# Shaping a nanobody interface against an XkdX family protein

The target is an XkdX family protein from Clostridia, possibly a single domain of it: MAKAKEVTEAVDTSAEETIQEEVQHSDWFYKVKDYYDTKRWNLVMVKNAVKKDKITEEEYEEITGRKYKA

The starting nanobody, numbered sequentially rather than by an antibody scheme, is: QVQLVESGGALVQPGGSLRLSCAASGFTFSNAFMRWYRQAPGKEREWVAGIMPGGGYTSYEDSVEGRFTISRDDARNTVYLQMNSLKPEDTAVYYCAADDFSKPPEESEYWGQGTQVTVSS

Predicted complex (target, then binder):
């Protein structure tokens, strides 16, 4: 599992916490989400991004609020 | 070296039809999400239509759905916008754009220079 980096030094006195790992998303997740949220992509286009391995099924559900059906 | 070159813009009367073309080179067209945007004077650029790689999935802005059809010809690296039932409100510069899915998302986007469509009596 990869970890996102951080602001490492700025503030801290080591109150840094990585108690909870950041969620790791696929490279295309944020761009697909933006397209969906702004209505540039409809549901079937987000589903196609899963079929093309650009986002995962779980990411489809996170973006659309719907269960993924193959 | 990527190029997107739009053509087909013209002056047409309301109710008329027009077909725009966008010829692409310098990237993997068959893996690209292709799209049309438009910008009228004094307004922000707005989404018009998009088509996924393979051509099976499209989306349209509400005001053009049913009147405009986006299509693609991967053998000629060209995307089209067929515009029917044109209205004065469709007057704008139309831009072709691409997202090449074979690239990282930060390096995937390309834009053309635009073609003018004017709908006026």
């Amino acid at each position: 599992m990869a970890k996102a980096k951080e602001v490492t030094e700025a503030v801290d006195t080591s109150a840094e916490e990585t108690i909870q790992e950041e969620v790791q998303h696929s490279d295309w997740f944020y761009k697909v989400k933006d397209y969906y949220d702004t209505k540039r992509w409809n549901l079937v286009m987000v589903k196609n991004a899963v079929k093309k391995d650009k986002i995962t099924e779980e990411e489809y559900e996170e973006i659309t609020g719907r269960k993924y059906k193959a | 070296q990527v190029q997107l070159v739009e053509s087909g813009g013209a002056l047409v009367q309301p109710g008329g039809s027009l077909r725009l073309s966008c010829a692409a080179s310098g990237f993997t067209f068959s893996n690209a999400f292709m799209r049309w945007y438009r910008q009228a004077p004094g307004k922000e650029r707005e989404w018009v239509a998009g088509i996924m790689p393979g051509g099976g999935y499209t989306s349209y802005e509400d005001s053009v759905e049913g009147r405009f059809t986006i299509s693609r010809d991967d053998a000629r690296n060209t995307v089209y916008l067929q515009m029917n039932s044109l209205k004065p409100e469709d007057t704008a510069v139309y831009y072709c754009a691409a997202d090449d899915f074979s690239k990282p998302p930060e390096e995937s986007e390309y834009w053309g220079q635009g073609t003018q469509v004017t709908v006026s009596s």

All structures and binding outcomes here are computed predictions, and none has been measured in an experiment.

## CDR3 and target K31

Candidate 1 makes the change E109Y in the binder's CDR3, where E109 forms a salt bridge with target K31. It ranks worse than the starting design, which remains the baseline, the best design so far and the parent of the next candidate. No reliable binding pose emerges. Tyrosine cannot offer the lysine a negative charge, which probably accounts for the loss.

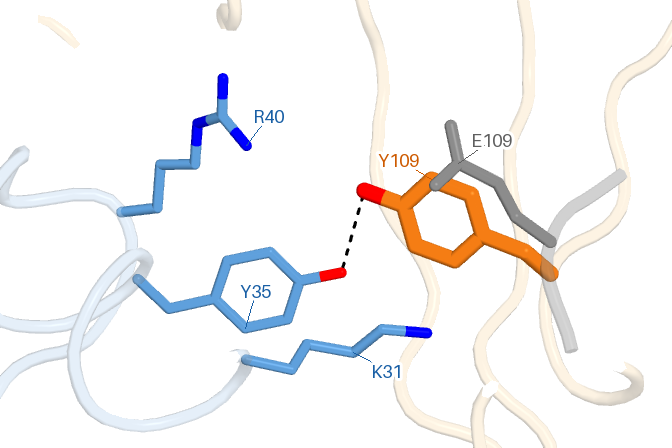
E109Y is shown with target K31, Y35 and R40, with the old side chain in gray, the new one in orange and target residues in blue. Dashes in these pictures mark polar contacts in a single prediction; a bond that most other predictions lack is treated as absent in the text.

Candidate 2 combines G50L in CDR2 with D99Y in CDR3. Binder G50 has no consistent contact with the target, while D99 forms a salt bridge with target K31 and a hydrogen bond with target Y35. Predicted affinity is far lower, and the binder cannot be placed with confidence. The lost charge or the added bulk at either position could be responsible.

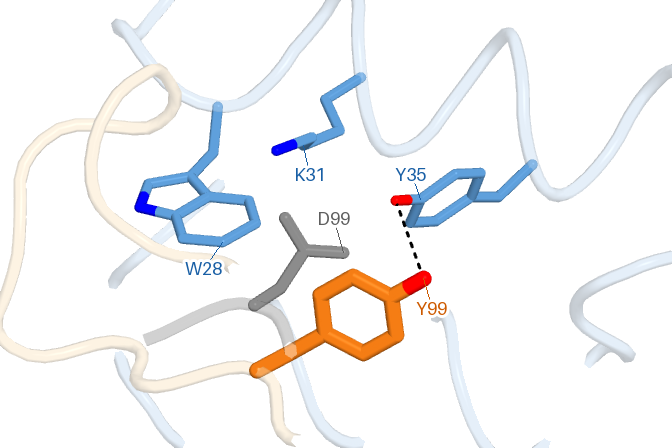
D99Y is shown beside target W28, K31 and Y35.

## Around target Y35, R40 and W41

Candidate 3 pairs F33Y in CDR1 with S59Q in CDR2. Binder F33 rests against target Y35, W41 and M45, while binder S59 touches target M45 and hydrogen-bonds to the backbone of R40. The pair ranks better and becomes the baseline.

Binder Y33 keeps target Y35 and W41 as partners. Binder Q59 bonds to the backbone of target K39 and lies along R40 and M45, and binder D99 now also presses against target W28 and K31. Glutamine's longer reach may improve the fit, but neither change can be credited alone.

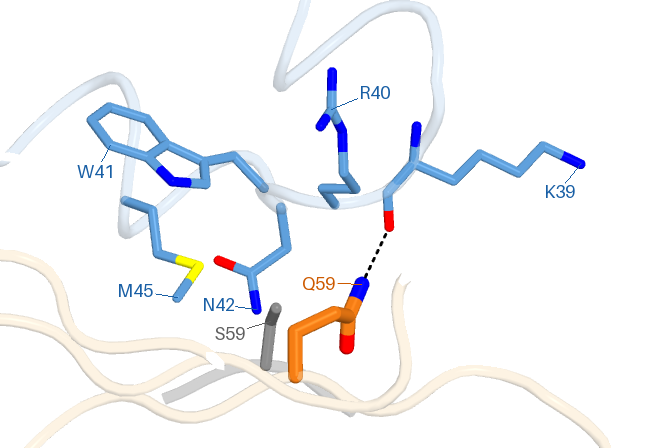
S59Q is shown with target K39, R40, W41, N42 and M45.

Candidate 4 tries F101V in CDR3. Binder F101 sits against target W28 and W41, and its backbone hydrogen-bonds to target K54. This design ranks far worse and has no dependable pose. Valine is hydrophobic too, but it is probably too short to cover both tryptophans.

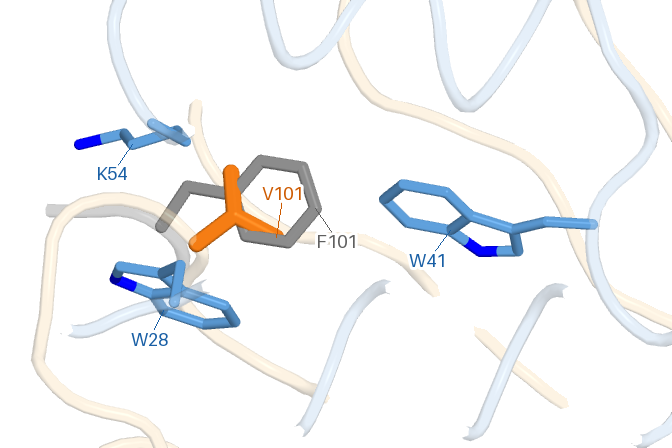
F101V is laid onto the baseline pose, beside target W28, W41 and K54.

Candidate 5 replaces the same ring through F101L and adds D100S, at a binder residue that only grazes target W28. The result is a far lower predicted affinity. The binder docks differently, with L101 against target Y35 and R40, and S100 just brushing that arginine. The missing aromatic ring is a plausible cause, though this pair does not isolate it.

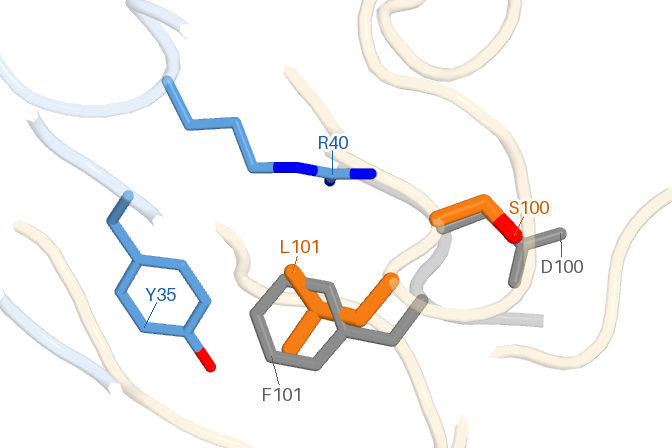
F101L and D100S are shown near target Y35 and R40, with the old binder laid onto the new pose.

Candidate 6 makes R35Q in CDR1. Binder R35 hydrogen-bonds to target Y35 and lies close to another positive charge, target R40. The candidate ranks far worse, with no convincing placement on the target. Any relief from charge repulsion is apparently outweighed by what arginine supplies, perhaps its reach or its support of nearby binder residues.

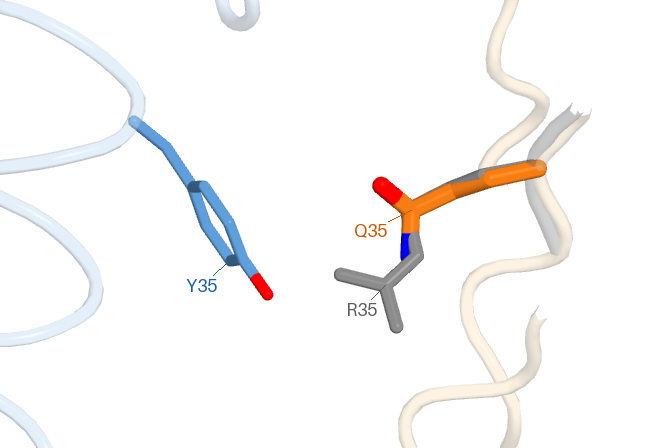
R35Q is laid onto the baseline pose, next to target Y35.

## CDR2 and the target helix around M45

Candidate 7 introduces Y57M, where the baseline's tyrosine leans on target V44. Predicted affinity is higher, and the change is carried forward. Binder M57 reaches target V44, M45 and N48, while binder M52 gives up its contact with N48. A flexible side chain seems to follow this helix surface better than a rigid ring.

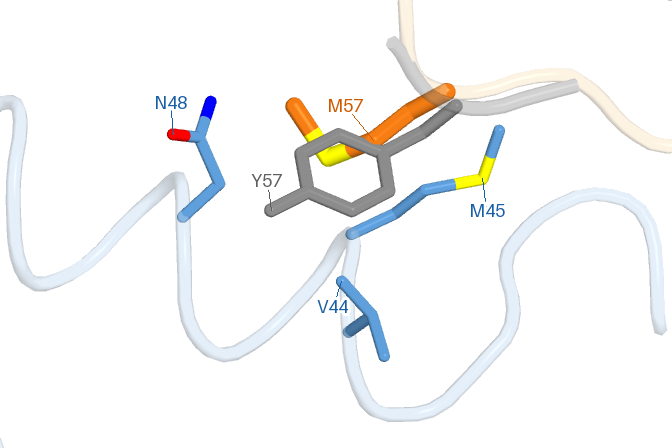
Y57M is shown against target V44, M45 and N48.

Candidate 8 joins M52V to D100Y. Binder M52 lies against target W41 and M45, whereas D100 has only a glancing contact with target W28. It ranks far worse than the baseline. In an altered pose, binder V52 retains only target M45, and Y100 finds no lasting partner. The shorter valine may leave target W41 less covered, but the new tyrosine could also disturb CDR3.

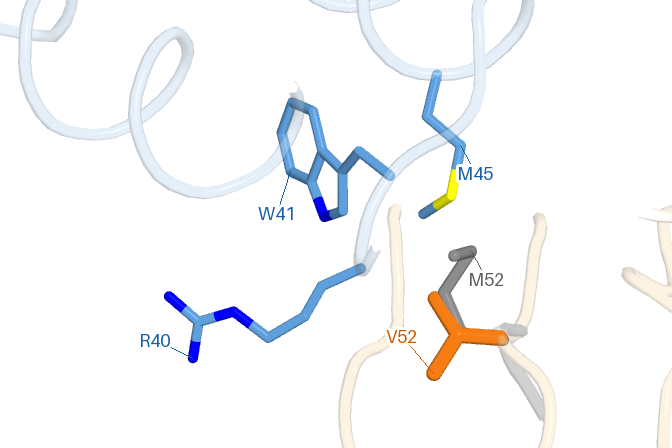
M52V is shown with target R40, W41 and M45, with the old binder laid onto the new pose.

## The target's aromatic patch and its rim

Candidate 9 makes F101E, exchanging the binder ring that meets target W28 and W41 for an acid. Predicted affinity falls far below the baseline, and the pose is uncertain. A carboxylate is costly to strip of water and probably a poor partner for the tryptophans, even with target K54 nearby.

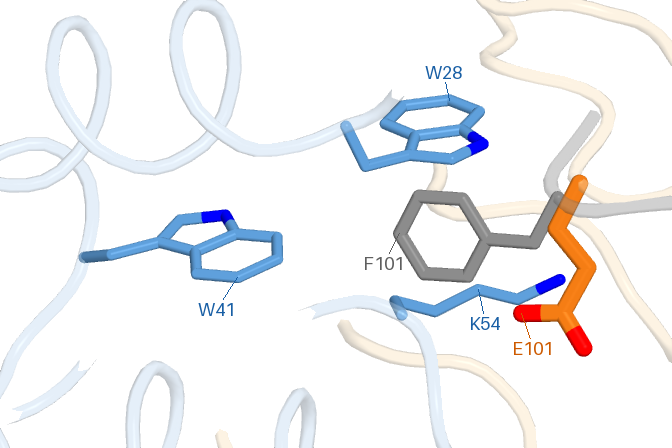
F101E is laid onto the baseline pose, with target W28, W41 and K54.

Candidate 10 combines Y33G with S108G. In the current baseline, binder Y33 contacts target Y35 and W41 and also hydrogen-bonds to W41. Binder S108, in CDR3, touches target W28 and hydrogen-bonds to K31. The design ranks far worse and yields no trustworthy pose. Glycine removes both side chains and may loosen both loops, so either change could contribute.

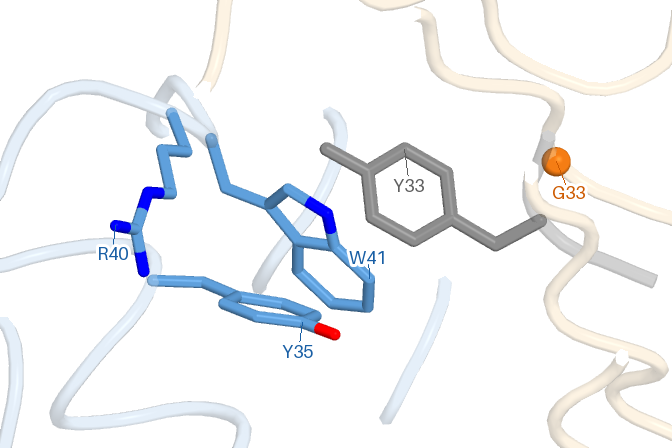
Y33G is shown with target Y35, R40 and W41.

Candidate 11 makes Y33W alone, enlarging the ring that faces target Y35 and W41. Its predicted affinity is far lower. Binder W33 touches target Y35, R40 and W41, but the hydrogen bond to W41 is gone, as is the salt bridge from binder E109 to target K31. The larger ring may shift the interface enough to spoil these polar contacts.

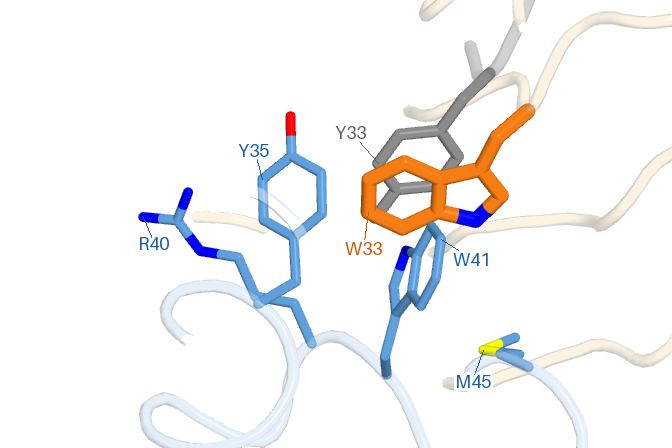
Y33W is shown among target Y35, R40, W41 and M45.

Candidate 12 tests T58V in CDR2, where the threonine only skims target N42 and M45. The ranking is essentially unchanged, and the baseline keeps T58. Valine makes the same faint contacts with a similar shape, which suggests that the hydroxyl matters little here.

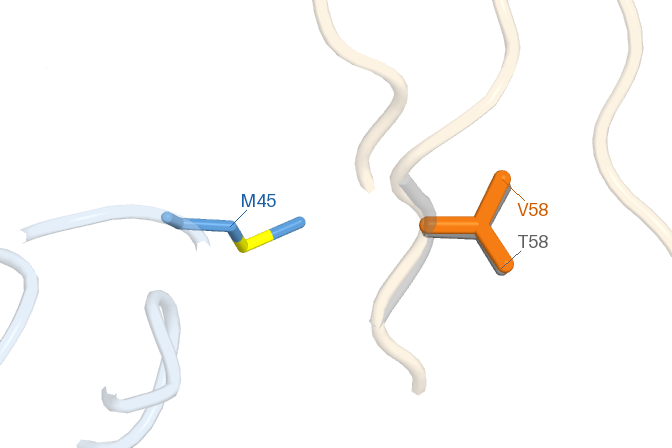
T58V is shown near target M45.

Candidate 13 restores two starting residues through Y33F and Q59S. Binder Y33 lies against target Y35 and W41 and bonds to the latter, while Q59 bonds to the backbone of target K39 and contacts R40 and M45. The reversal ranks far worse.

Binder F33 keeps the ring contacts without the hydrogen bond. Binder S59 still touches target M45 but bonds to the R40 backbone instead, and binder D99 loses contact with target W28. This supports the value of Y33 and Q59 together, without dividing the credit.

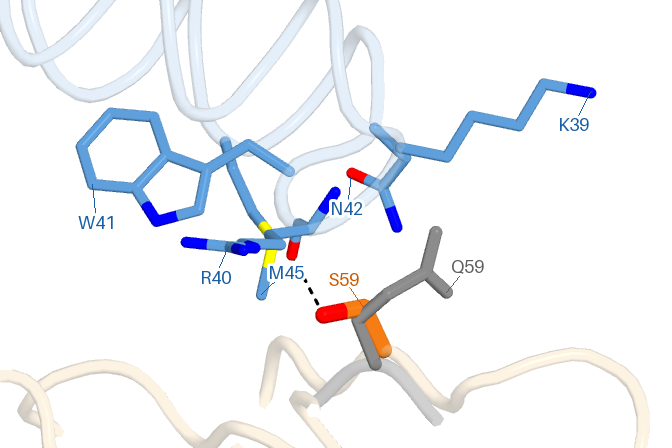
Q59S is shown with target K39, R40, W41, N42 and M45.

## CDR3 along target W28 and K31

Candidate 14 makes F101L by itself, replacing the ring at target W28 and W41 while keeping binder D100. Predicted affinity is far lower. As in candidate 5, the binder is reoriented and L101 meets target Y35 and R40. Leucine alone is therefore enough to cause the shift, probably because it lacks a broad, flat face for the tryptophans.

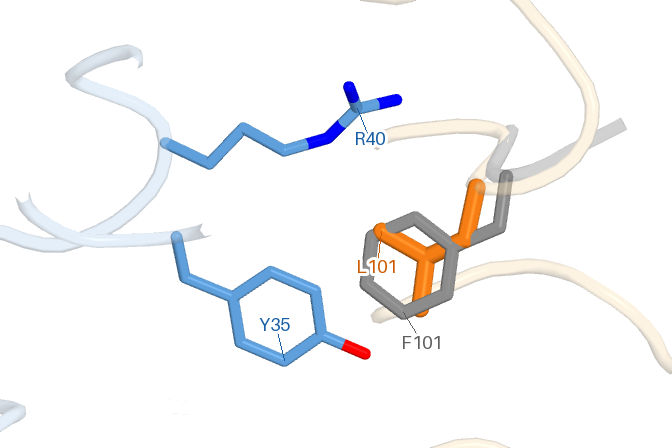
F101L is shown with target Y35 and R40, with the old binder laid onto the new pose.

Candidate 15 couples M52Y in CDR2 with P105N in CDR3. Binder M52 contacts target W41 and M45. Binder P105 nestles against target D27 and W28, and its backbone hydrogen-bonds to K31. This pair ranks far worse, with no well-defined pose. Tyrosine might crowd the interface, or losing proline might relax a useful bend in the loop.

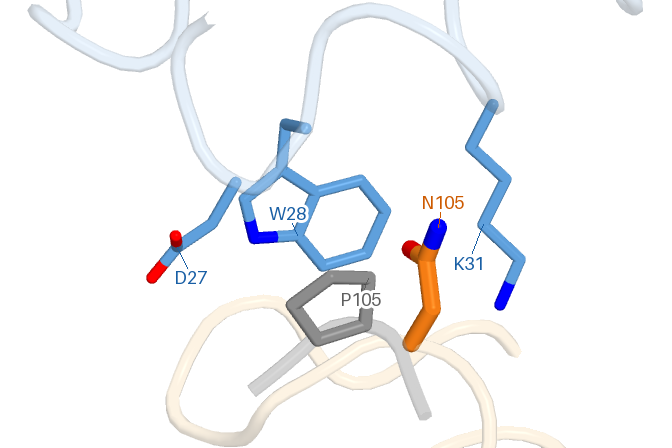
P105N is laid onto the baseline pose, beside target D27, W28 and K31.

Candidate 16 combines F101W with E109D, altering the ring against target W28 and W41 and the acid paired with target K31. It ranks better, and both changes enter the baseline.

Binder W101 keeps the tryptophan contacts and the backbone bond to target K54, and now also lies against target A49, K52 and K54. Binder D109 preserves the salt bridge. Meanwhile, binder R35 loses both its bond to target Y35 and its closeness to R40. The wider aromatic surface is an attractive explanation, but the shorter acid may contribute too.

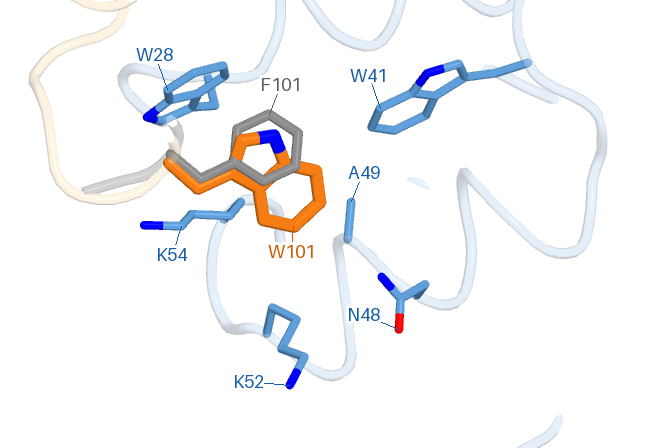
F101W is shown among target W28, W41, N48, A49, K52 and K54.

Candidate 17 makes D100T and D109E. Binder D100 scarcely reaches target W28, and D109 is paired with target K31. Predicted affinity is far lower. Yet binder T100 still grazes target W28, E109 keeps the salt bridge while also resting against target K31, and binder R35 regains its bond to target Y35. The contacts do not explain this loss.

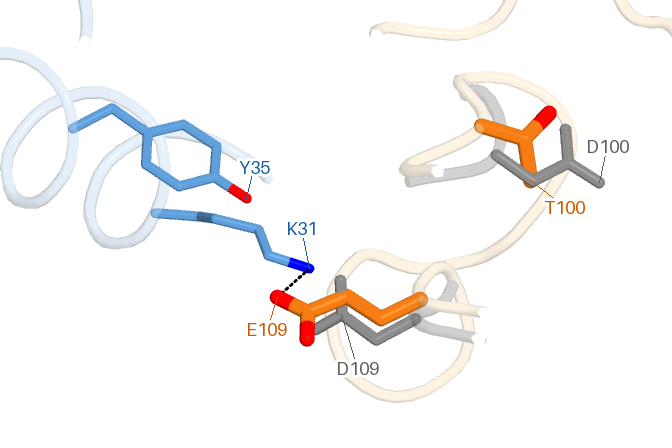
D109E and D100T are shown with target K31 and Y35.

Candidate 18 brings together Y33L and P105Y. Binder Y33 contacts target Y35 and hydrogen-bonds to W41, while binder P105 meets target D27, W28 and K31. The candidate ranks far worse, and its placement is unresolved. Leucine lacks tyrosine's ring and hydroxyl, and tyrosine lacks proline's backbone constraint, so either change may be at fault.

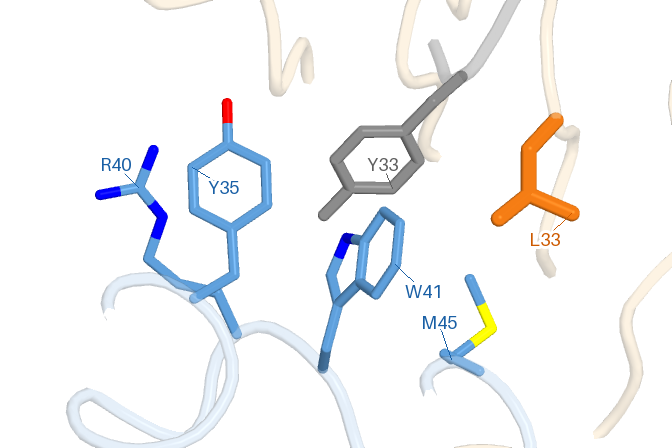
Y33L is shown with target Y35, R40, W41 and M45.

## The interface as a whole

The best design is candidate 16, which carries F33Y, Y57M, S59Q, F101W and E109D. It ranks far better than the starting nanobody, and its interface is predicted with moderate confidence.

Its sequence is: QVQLVESGGALVQPGGSLRLSCAASGFTFSNAYMRWYRQAPGKEREWVAGIMPGGGMTQYEDSVEGRFTISRDDARNTVYLQMNSLKPEDTAVYYCAADDWSKPPEESDYWGQGTQVTVSS

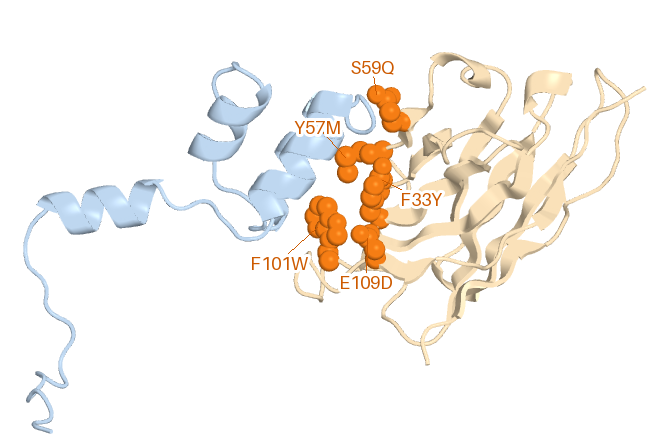
The final complex is shown with the target in pale blue, the binder in pale orange and the side chains that differ from the start as orange spheres.

The predictions favor a binder that meets the target's aromatic patch with rings of its own. Binder position 101 suits a large aromatic against target W28 and W41, with tryptophan in the best design. Position 33 suits tyrosine, which touches target Y35 and hydrogen-bonds to W41. Methionines at binder 52 and 57 cover the surface around target M45, glutamine at 59 reaches the backbone of target K39, and the binder's framework residues Y37 and W47 engage target R40.

Around target K31, the favored arrangement has aspartates at binder 99 and 109, with binder P105 and S108 adding hydrogen bonds and lying against target W28. Binder position 58 tolerates valine without gain.

The predictions argue against valine, leucine or glutamate at binder 101, tryptophan at 33, glutamine at 35 and tyrosine at 109. They also favor keeping binder G50, M52, D99, D100, P105 and S108, though that evidence comes only from paired changes.